# A Nanobody Against the Iron Donor Protein CyaY

An isoleucine in a loop of CyaY, an iron donor protein from Alphaproteobacteria, draws side chains from all three binding loops (CDRs) of the starting nanobody. Around it lie a tyrosine and several arginines. All structures and binding effects here are computed estimates that only experiments could confirm.

Target: MGFKKGVQGVISLAMSTAPEKPPFDNFLEETFRFIQERLEEELGDTVEIDRTEDTLSIELEDGQHYYLSTMVIRESIGLSSPLSGRRTFYYDKEKNSWLSIRDNSDLYELLGEEFTTLCGATIRFD

Starting binder: QVQLQESGGGLVQPGGSLRLSCSASGSDVEDLVMGWYRQALGKQRELVANIFYKDRTRYIDSVKGRFTISRDNAKNMVYLQMNSLKPEDTAVYFCNAWDYSDDGFDDDGDYWGQGTQVTVSS

This is the structural model for those sequences.
Amino acid sequence: MGFKKGVQGVISLAMSTAPEKPPFDNFLEETFRFIQERLEEELGDTVEIDRTEDTLSIELEDGQHYYLSTMVIRESIGLSSPLSGRRTFYYDKEKNSWLSIRDNSDLYELLGEEFTTLCGATIRFD
Amino acid sequence: QVQLQESGGGLVQPGGSLRLSCSASGSDVEDLVMGWYRQALGKQRELVANIFYKDRTRYIDSVKGRFTISRDNAKNMVYLQMNSLKPEDTAVYFCNAWDYSDDGFDDDGDYWGQGTQVTVSS
């Protein structure tokens, strides 16, 4: 049972219920917090993470950087990956997944595969 | 360069329906990330709906179930069908096209129409 399921459950409640829903900004913040916590849990001090209101910066031991940023008006996440370049993800509520605008690839699957490749350990965001 | 022209706005009573149209030229709508945004007087522009790869769609919560985004690639048109309209839907509605690039910074094309007014008056 990963953070994705817990975050997904909270997100589903917030997105499906009325009368009062958390702003999408809260959902973006929770998504970044989930990613940060998962990486710190698996990688500890070998990764340096700096999170702000609208960015997540992840530095690996070899100096490679991942950057995630919010695109508030588009309700999307921008990713800059040293392996795969720039990608943008929107949230698909029916699938409870962050999906690439270009090819429907899943953000968490992409990050899991790339960090596993770069860090030599199985890292998953499920 | 992509050029967008909205039409179909107007005055309608609560509970009524309108269909907005967005005519695109300069690129095919099937190759772009298309969307509808709206801006109420004195407020920031907000997302309403997107249509993505393989016609996948996304809506903000306040319009889900009432609005439908669609496209007609042969006519190079994007539509927003708006049903069960409420006074809160009153805004200028903008068509947006985003020619996203995976391999560059700041080289994306981000194109907007001039907007069409929708007024829902009780």
């Amino acid at each position: 049972m990963g953070f994705k399921k817990g975050v997904q459950g909270v997100i589903s409640l917030a997105m499906s219920t009325a009368p009062e829903k958390p702003p999408f900004d809260n959902f973006l913040e929770e998504t970044f917090r989930f990613i940060q916590e998962r990486l710190e849990e698996e990688l500890g001090d070998t990764v340096e993470i700096d999170r702000t209101e609208d960015t997540l910066s992840i530095e690996l031991e070899d100096g490679q950087h991942y950057y995630l940023s919010t695109m508030v008006i588009r309700e999307s996440i921008g990713l800059s990956s040293p392996l795969s370049g720039r990608r943008t993800f929107y949230y698909d509520k029916e699938k409870n997944s962050w999906l690439s605008i270009r090819d429907n690839s899943d953000l968490y699957e992409l990050l899991g595969e790339e960090f596993t490749t770069l860090c030599g350990a199985t890292i998953r965001f499920d | 360069q992509v050029q967008l022209q909205e039409s179909g706005g107007g005055l309608v009573q609560p509970g009524g329906s309108l269909r907005l149209s967005c005519s695109a030229s300069g690129s095919d709508v099937e190759d772009l990330v298309m969307g509808w945004y709206r801006q109420a007087l004195g407020k920031q522009r907000e997302l309403v709906a997107n249509i993505f790869y393989k016609d996948r769609t996304r809506y903000i919560d306040s319009v889900k179930g009432r609005f439908t985004i669609s496209r007609d690639n042969a006519k190079n048109m994007v539509y927003l069908q708006m049903n069960s309209l409420k006074p809160e839907d009153t805004a200028v509605y903008f068509c947006n096209a985003w020619d996203y690039s995976d391999d560059g910074f700041d080289d994306d094309g981000d194109y907007w129409g001039q907007g069409t007014q929708v007024t829902v008056s009780s």

Numbering is sequential along each chain, without an antibody numbering scheme. Each step swaps binder residues in the current lead, the best design so far, and only swaps that improve on it are kept.

## CDR2 and its neighbours

With threonine in place of Arg56 and serine in place of Trp98, the binder is predicted to hold the target less firmly. Arg56 had hydrogen-bonded to CyaY's Tyr90 and Asn104, while Trp98, in CDR3, covered its Met71, Arg74, Thr88 and Ile101. The variant cannot be placed reliably, and either loss could be responsible.

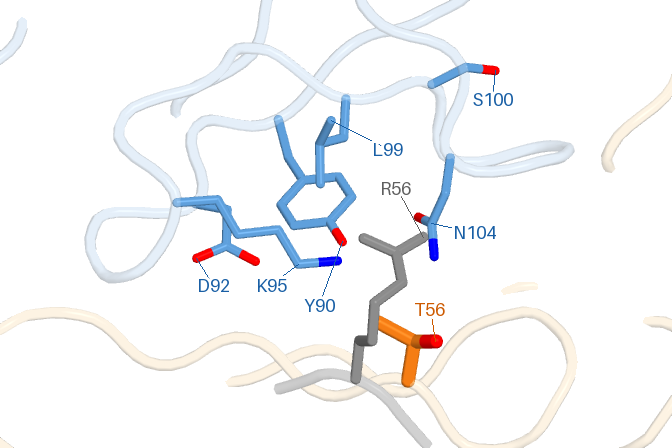
Threonine in place of Arg56 near target Tyr90 and Asn104, with the old side chain gray, the new one orange and target residues blue. The close-ups each come from a single predicted structure, whose polar contacts are dashed; the description keeps to bonds found in a majority of the models.

A variant with serine in place of both Arg58 and Asp110 is modelled as likely looser than the current lead. Arg58 had bonded to the backbone of target Arg74 and Glu75 and leaned on Tyr90; serine only grazes Tyr91. In CDR3, Ser110 reduces a salt bridge with target Arg74 to a hydrogen bond.

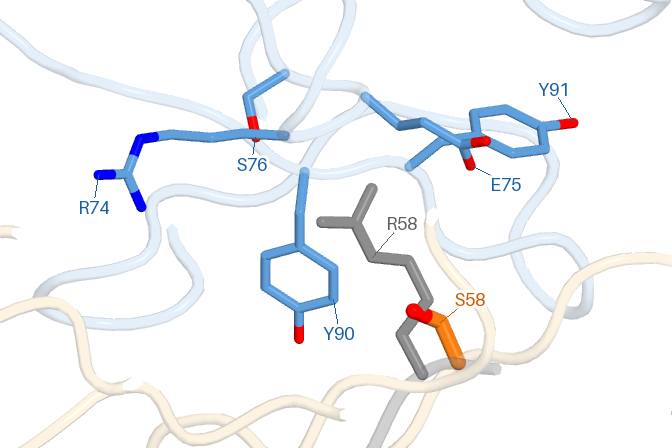
Serine in place of Arg58, near target Arg74, Glu75 and Tyr90.

Putting valine in place of Phe52 and glycine in place of Arg58 is expected to weaken binding greatly. Phe52 had rested against CyaY's Tyr90 and Ile101, so both swaps strip bulk from around that tyrosine. No dependable binding arrangement emerges.

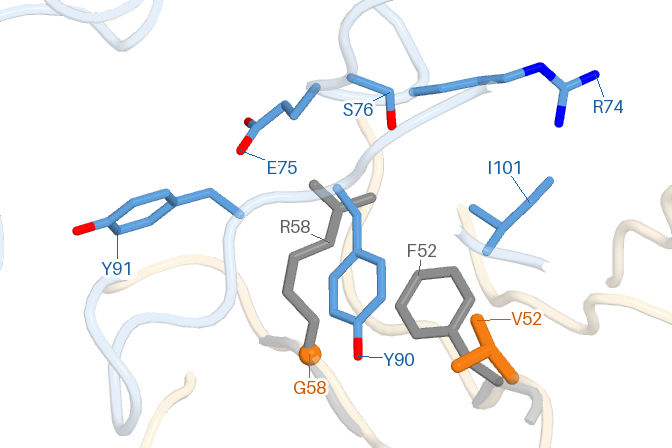
Valine in place of Phe52 and glycine in place of Arg58, overlaid on the earlier pose near target Arg74, Tyr90 and Ile101.

With isoleucine in place of Arg56 and aspartate in place of Ser101, the binder is predicted to grip more firmly, and becomes the current lead. Ile56 gives up arginine's hydrogen bonds but lies against target Tyr90, Asp103 and Asn104. Asp101 brushes target Arg86 and Arg102, where serine had no steady partner. The binder shifts, and its Asp102 pairs with target Arg74. Both swaps make the binder more negative, which may suit this arginine-rich site.

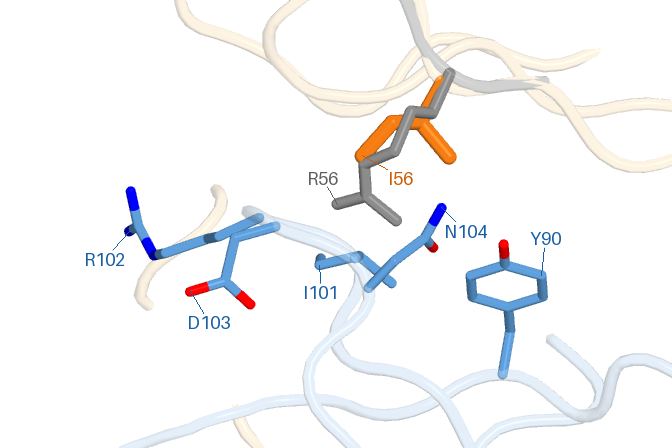
Isoleucine in place of Arg56 near target Tyr90, Asp103 and Asn104, with the old binder overlaid on the new pose.

Tyrosine in place of Phe52, with arginine in place of Tyr100, gives a binder modelled as far looser. Tyr52 keeps the old ring's partners, and Arg100 still touches target Ile101 while bonding to the backbone of Arg102. However, the binder moves, and its Ile56 and Arg58 lose contacts. Repulsion between Arg100 and CyaY's arginines is one possible cause.

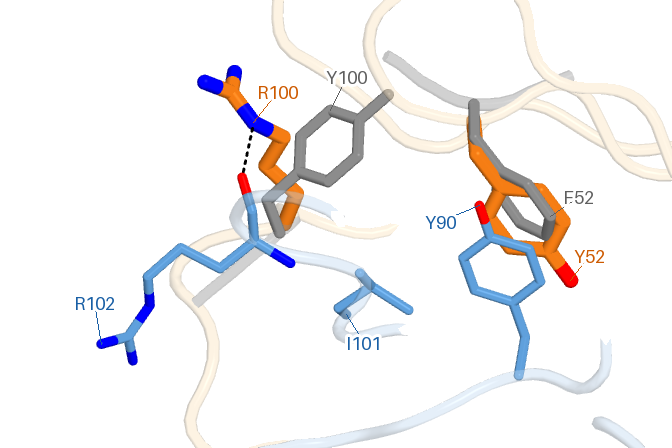
Tyrosine in place of Phe52 and arginine in place of Tyr100 near target Tyr90, Ile101 and Arg102, with the old binder overlaid on the new pose.

## CDR3 along the target's strands

Tyrosine in place of Gly104 is expected to weaken binding. Glycine had only skimmed target Ser69 and Met71. The new ring reaches target Arg86, but the binder's Asp102 loses its salt bridge to Arg74, and its Asp103 loses contacts with Ser69 and Arg86. The loop probably needs glycine's small size or flexibility.

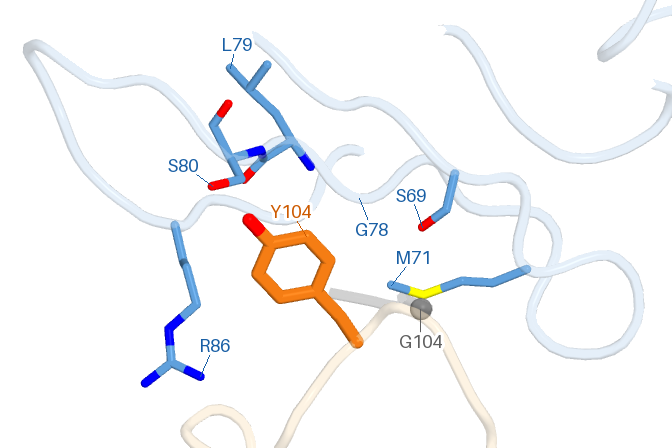
Tyrosine in place of Gly104 near target Ser69, Met71 and Arg86, with the old binder overlaid on the new pose.

With threonine in place of Asp103 and aspartate in place of Gly109, the predicted hold is firmer, and this variant takes the lead. Thr103 gives up a salt bridge to target Arg86 but keeps a backbone bond to Ser69 and nestles against Gly78, Arg86 and Arg87. Asp109 has no steady partner at this stage, and the binder's Tyr37 gains a bond to the backbone of target Ile73. Better packing may explain the gain, though neither swap is tested alone.

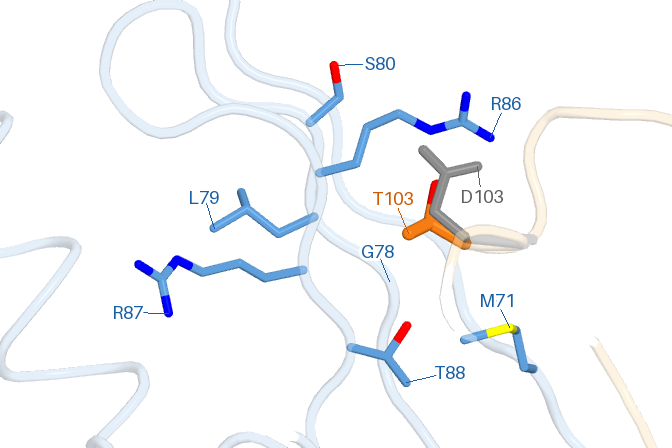
Threonine in place of Asp103, near target Gly78, Arg86 and Arg87.

The variant with serine in place of Asp101 and tryptophan in place of Phe105 is computed to be likely looser. Ser101 loses the backbone bond to target Arg86 and the salt bridge to Arg102 that aspartate makes in the current lead. Trp105 spreads further than phenylalanine, adding target Met71, Leu79 and Arg86, but apparently does not compensate.

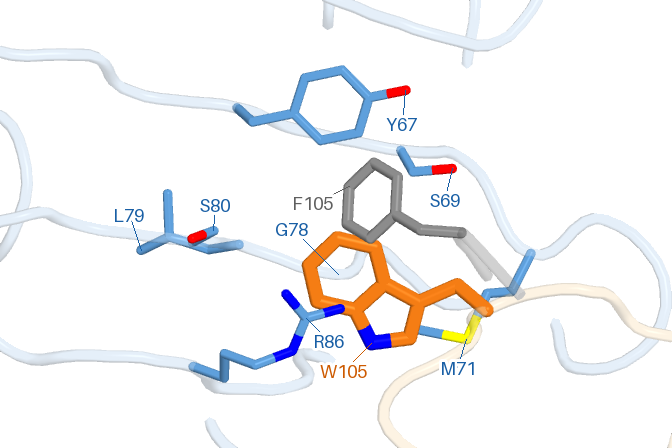
Tryptophan in place of Phe105 near target Tyr67, Met71 and Arg86, with the old binder overlaid on the new pose.

Glutamate in place of Asp108, together with glycine in place of Asp110, is expected to weaken binding sharply. Position 108 only brushes target Arg74 with either acid, whereas Gly110 abandons a salt bridge to it. That loss is the likelier cause, and the binder's Tyr37, Tyr53 and Ile56 also lose contacts.

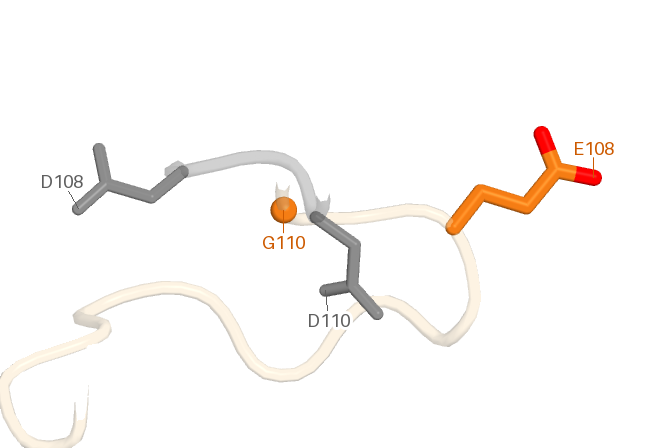
Glutamate in place of Asp108 and glycine in place of Asp110, with the old binder overlaid on the new pose and no target residue close enough to draw.

## Around the target's Tyr90 and Ile101

With arginine in place of Ile56 and asparagine in place of Arg58, the binder is predicted to hold far less firmly. Neither new residue finds a steady partner, so the packing on target Tyr90 and the bonds to the Arg74 and Glu75 backbone disappear. Arginine at 56 did make contacts in the starting design, which suggests that its fit depends on its neighbours.

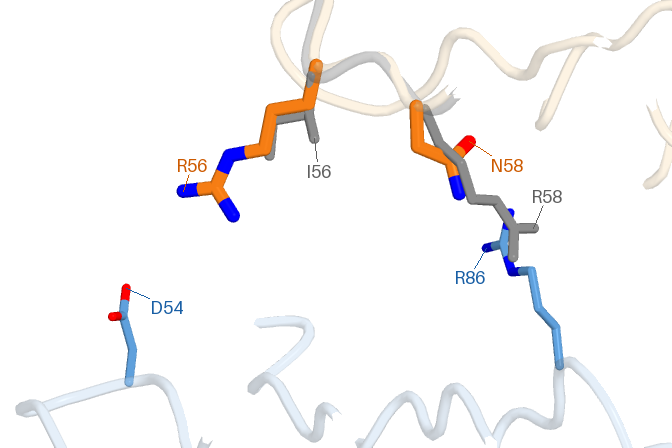
Arginine in place of Ile56 and asparagine in place of Arg58, with target Asp54 and Arg86 drawn and the old binder overlaid on the new pose.

A variant with glutamate in place of both Trp98 and Gly104 is modelled as far looser and has no reliable placement. It loses the ring that covered target Arg74, Thr88 and Ile101, and adds bulk where glycine skimmed Ser69 and Met71. Extra negative charge alone is evidently not enough.

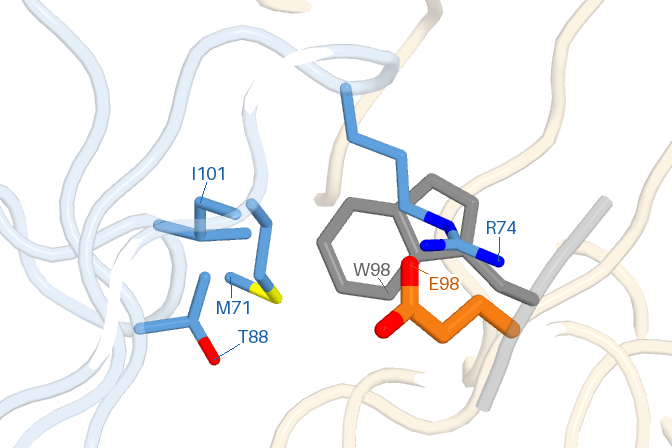
Glutamate in place of Trp98, near target Arg74, Thr88 and Ile101.

Tryptophan in place of Phe52 is expected to weaken binding greatly. It still meets target Tyr90 and Ile101, and even adds a hydrogen bond to the latter's backbone. Yet the binder's Ile56 comes away from target Tyr90, Asp103 and Asn104, suggesting that the larger ring displaces its neighbour.

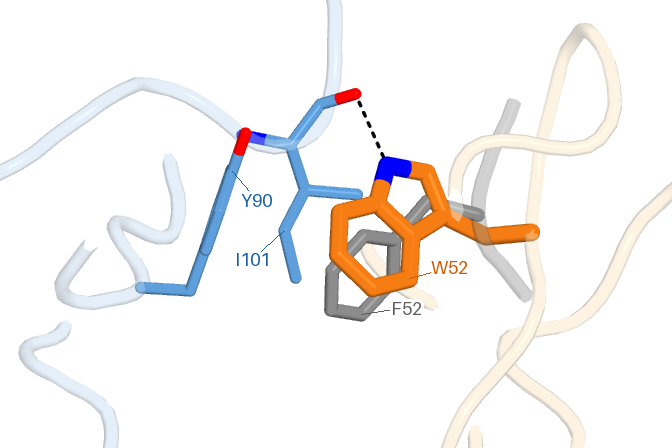
Tryptophan in place of Phe52, beside target Tyr90 and Ile101.

With aspartate in place of Tyr100, the binder is predicted to hold more firmly, and becomes the current lead. Tyrosine had been resting only on target Ile101. Aspartate keeps that contact, hydrogen-bonds to Thr88, bonds through its backbone to Arg86 and forms a salt bridge with Arg102. A short acid seems well matched to this polar, positive spot.

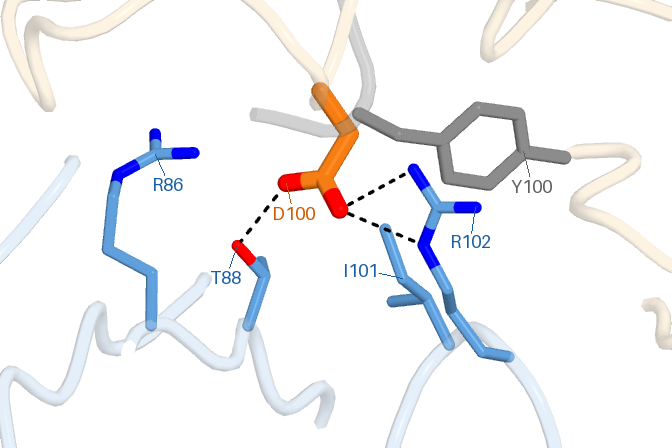
Aspartate in place of Tyr100, among target Arg86, Thr88, Ile101 and Arg102.

Aspartate in place of Phe52, with asparagine in place of Asp101, gives a binder computed to be far looser. Asp52 leaves target Tyr90 and scarcely reaches Ile101, while Asn101 offers target Arg102 a hydrogen bond instead of a salt bridge. Lost nonpolar packing and lost charge could both contribute.

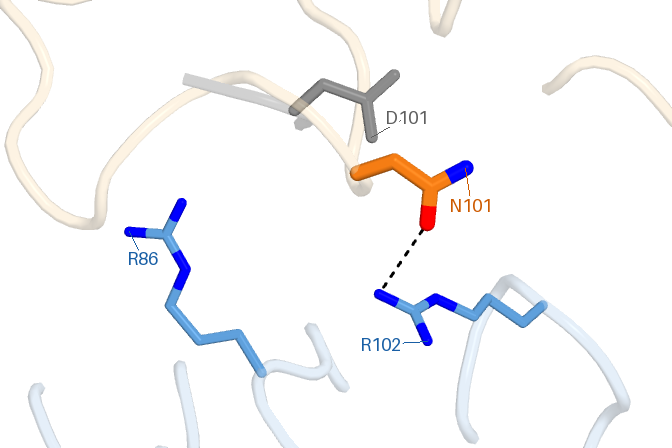
Asparagine in place of Asp101, near target Arg86 and Arg102.

Isoleucine in place of Val33, with asparagine in place of Thr103, is expected to leave binding about as it is, so the lead stands. In CDR1, Ile33 sits more fully against target Ile101 than valine did, while Asn103 loses a backbone bond to target Arg86. The effects may cancel, or both may be small.

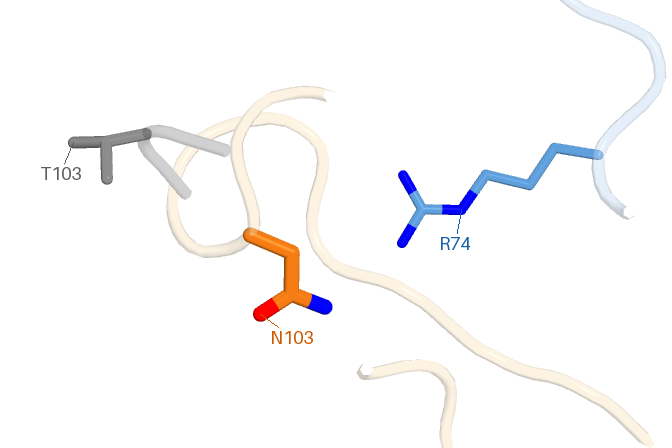
Asparagine in place of Thr103 near target Arg74, with the old binder overlaid on the new pose.

## What CyaY wants from a binder

The best design carries Ile56, Asp100, Asp101, Thr103 and Asp109. It is predicted to bind far better than the start, with a confidently modelled interface.

Best design: QVQLQESGGGLVQPGGSLRLSCSASGSDVEDLVMGWYRQALGKQRELVANIFYKDITRYIDSVKGRFTISRDNAKNMVYLQMNSLKPEDTAVYFCNAWDDDDTGFDDDDDYWGQGTQVTVSS

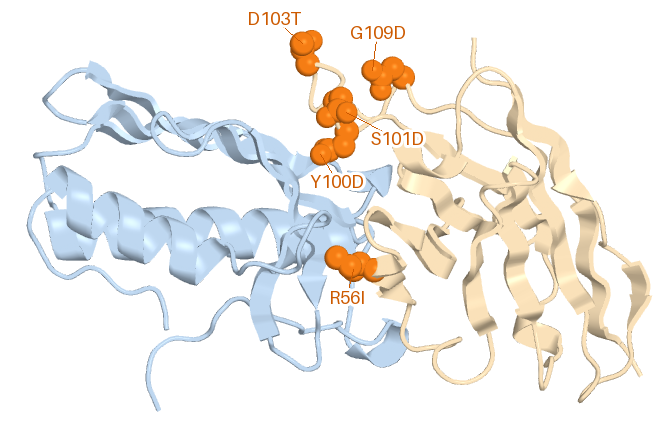
The whole final complex, with the target pale blue, the binder pale orange and side chains that differ from the start as orange spheres.

The predictions favor close packing on CyaY's Tyr90 and Ile101, supplied by the binder's Phe52, Ile56 and Trp98. The binder's Arg58 reaches the backbone of target Arg74 and Glu75, while its framework Tyr37 and Trp112 cover target Ile73.

Beside this packing, they favor short acids facing CyaY's arginines: binder Asp100 and Asp101 for Arg102, and Asp109 and Asp110 for Arg74. CDR3's backbone bonds to target Arg86, and its Phe105 lies across the neighbouring strands.

The predictions argue against a larger ring at binder position 52 or bulk at 104, even when these add contacts. They also disfavor replacing the binder's Trp98, Arg58, Asp101 or Asp110, although that evidence comes only from paired swaps.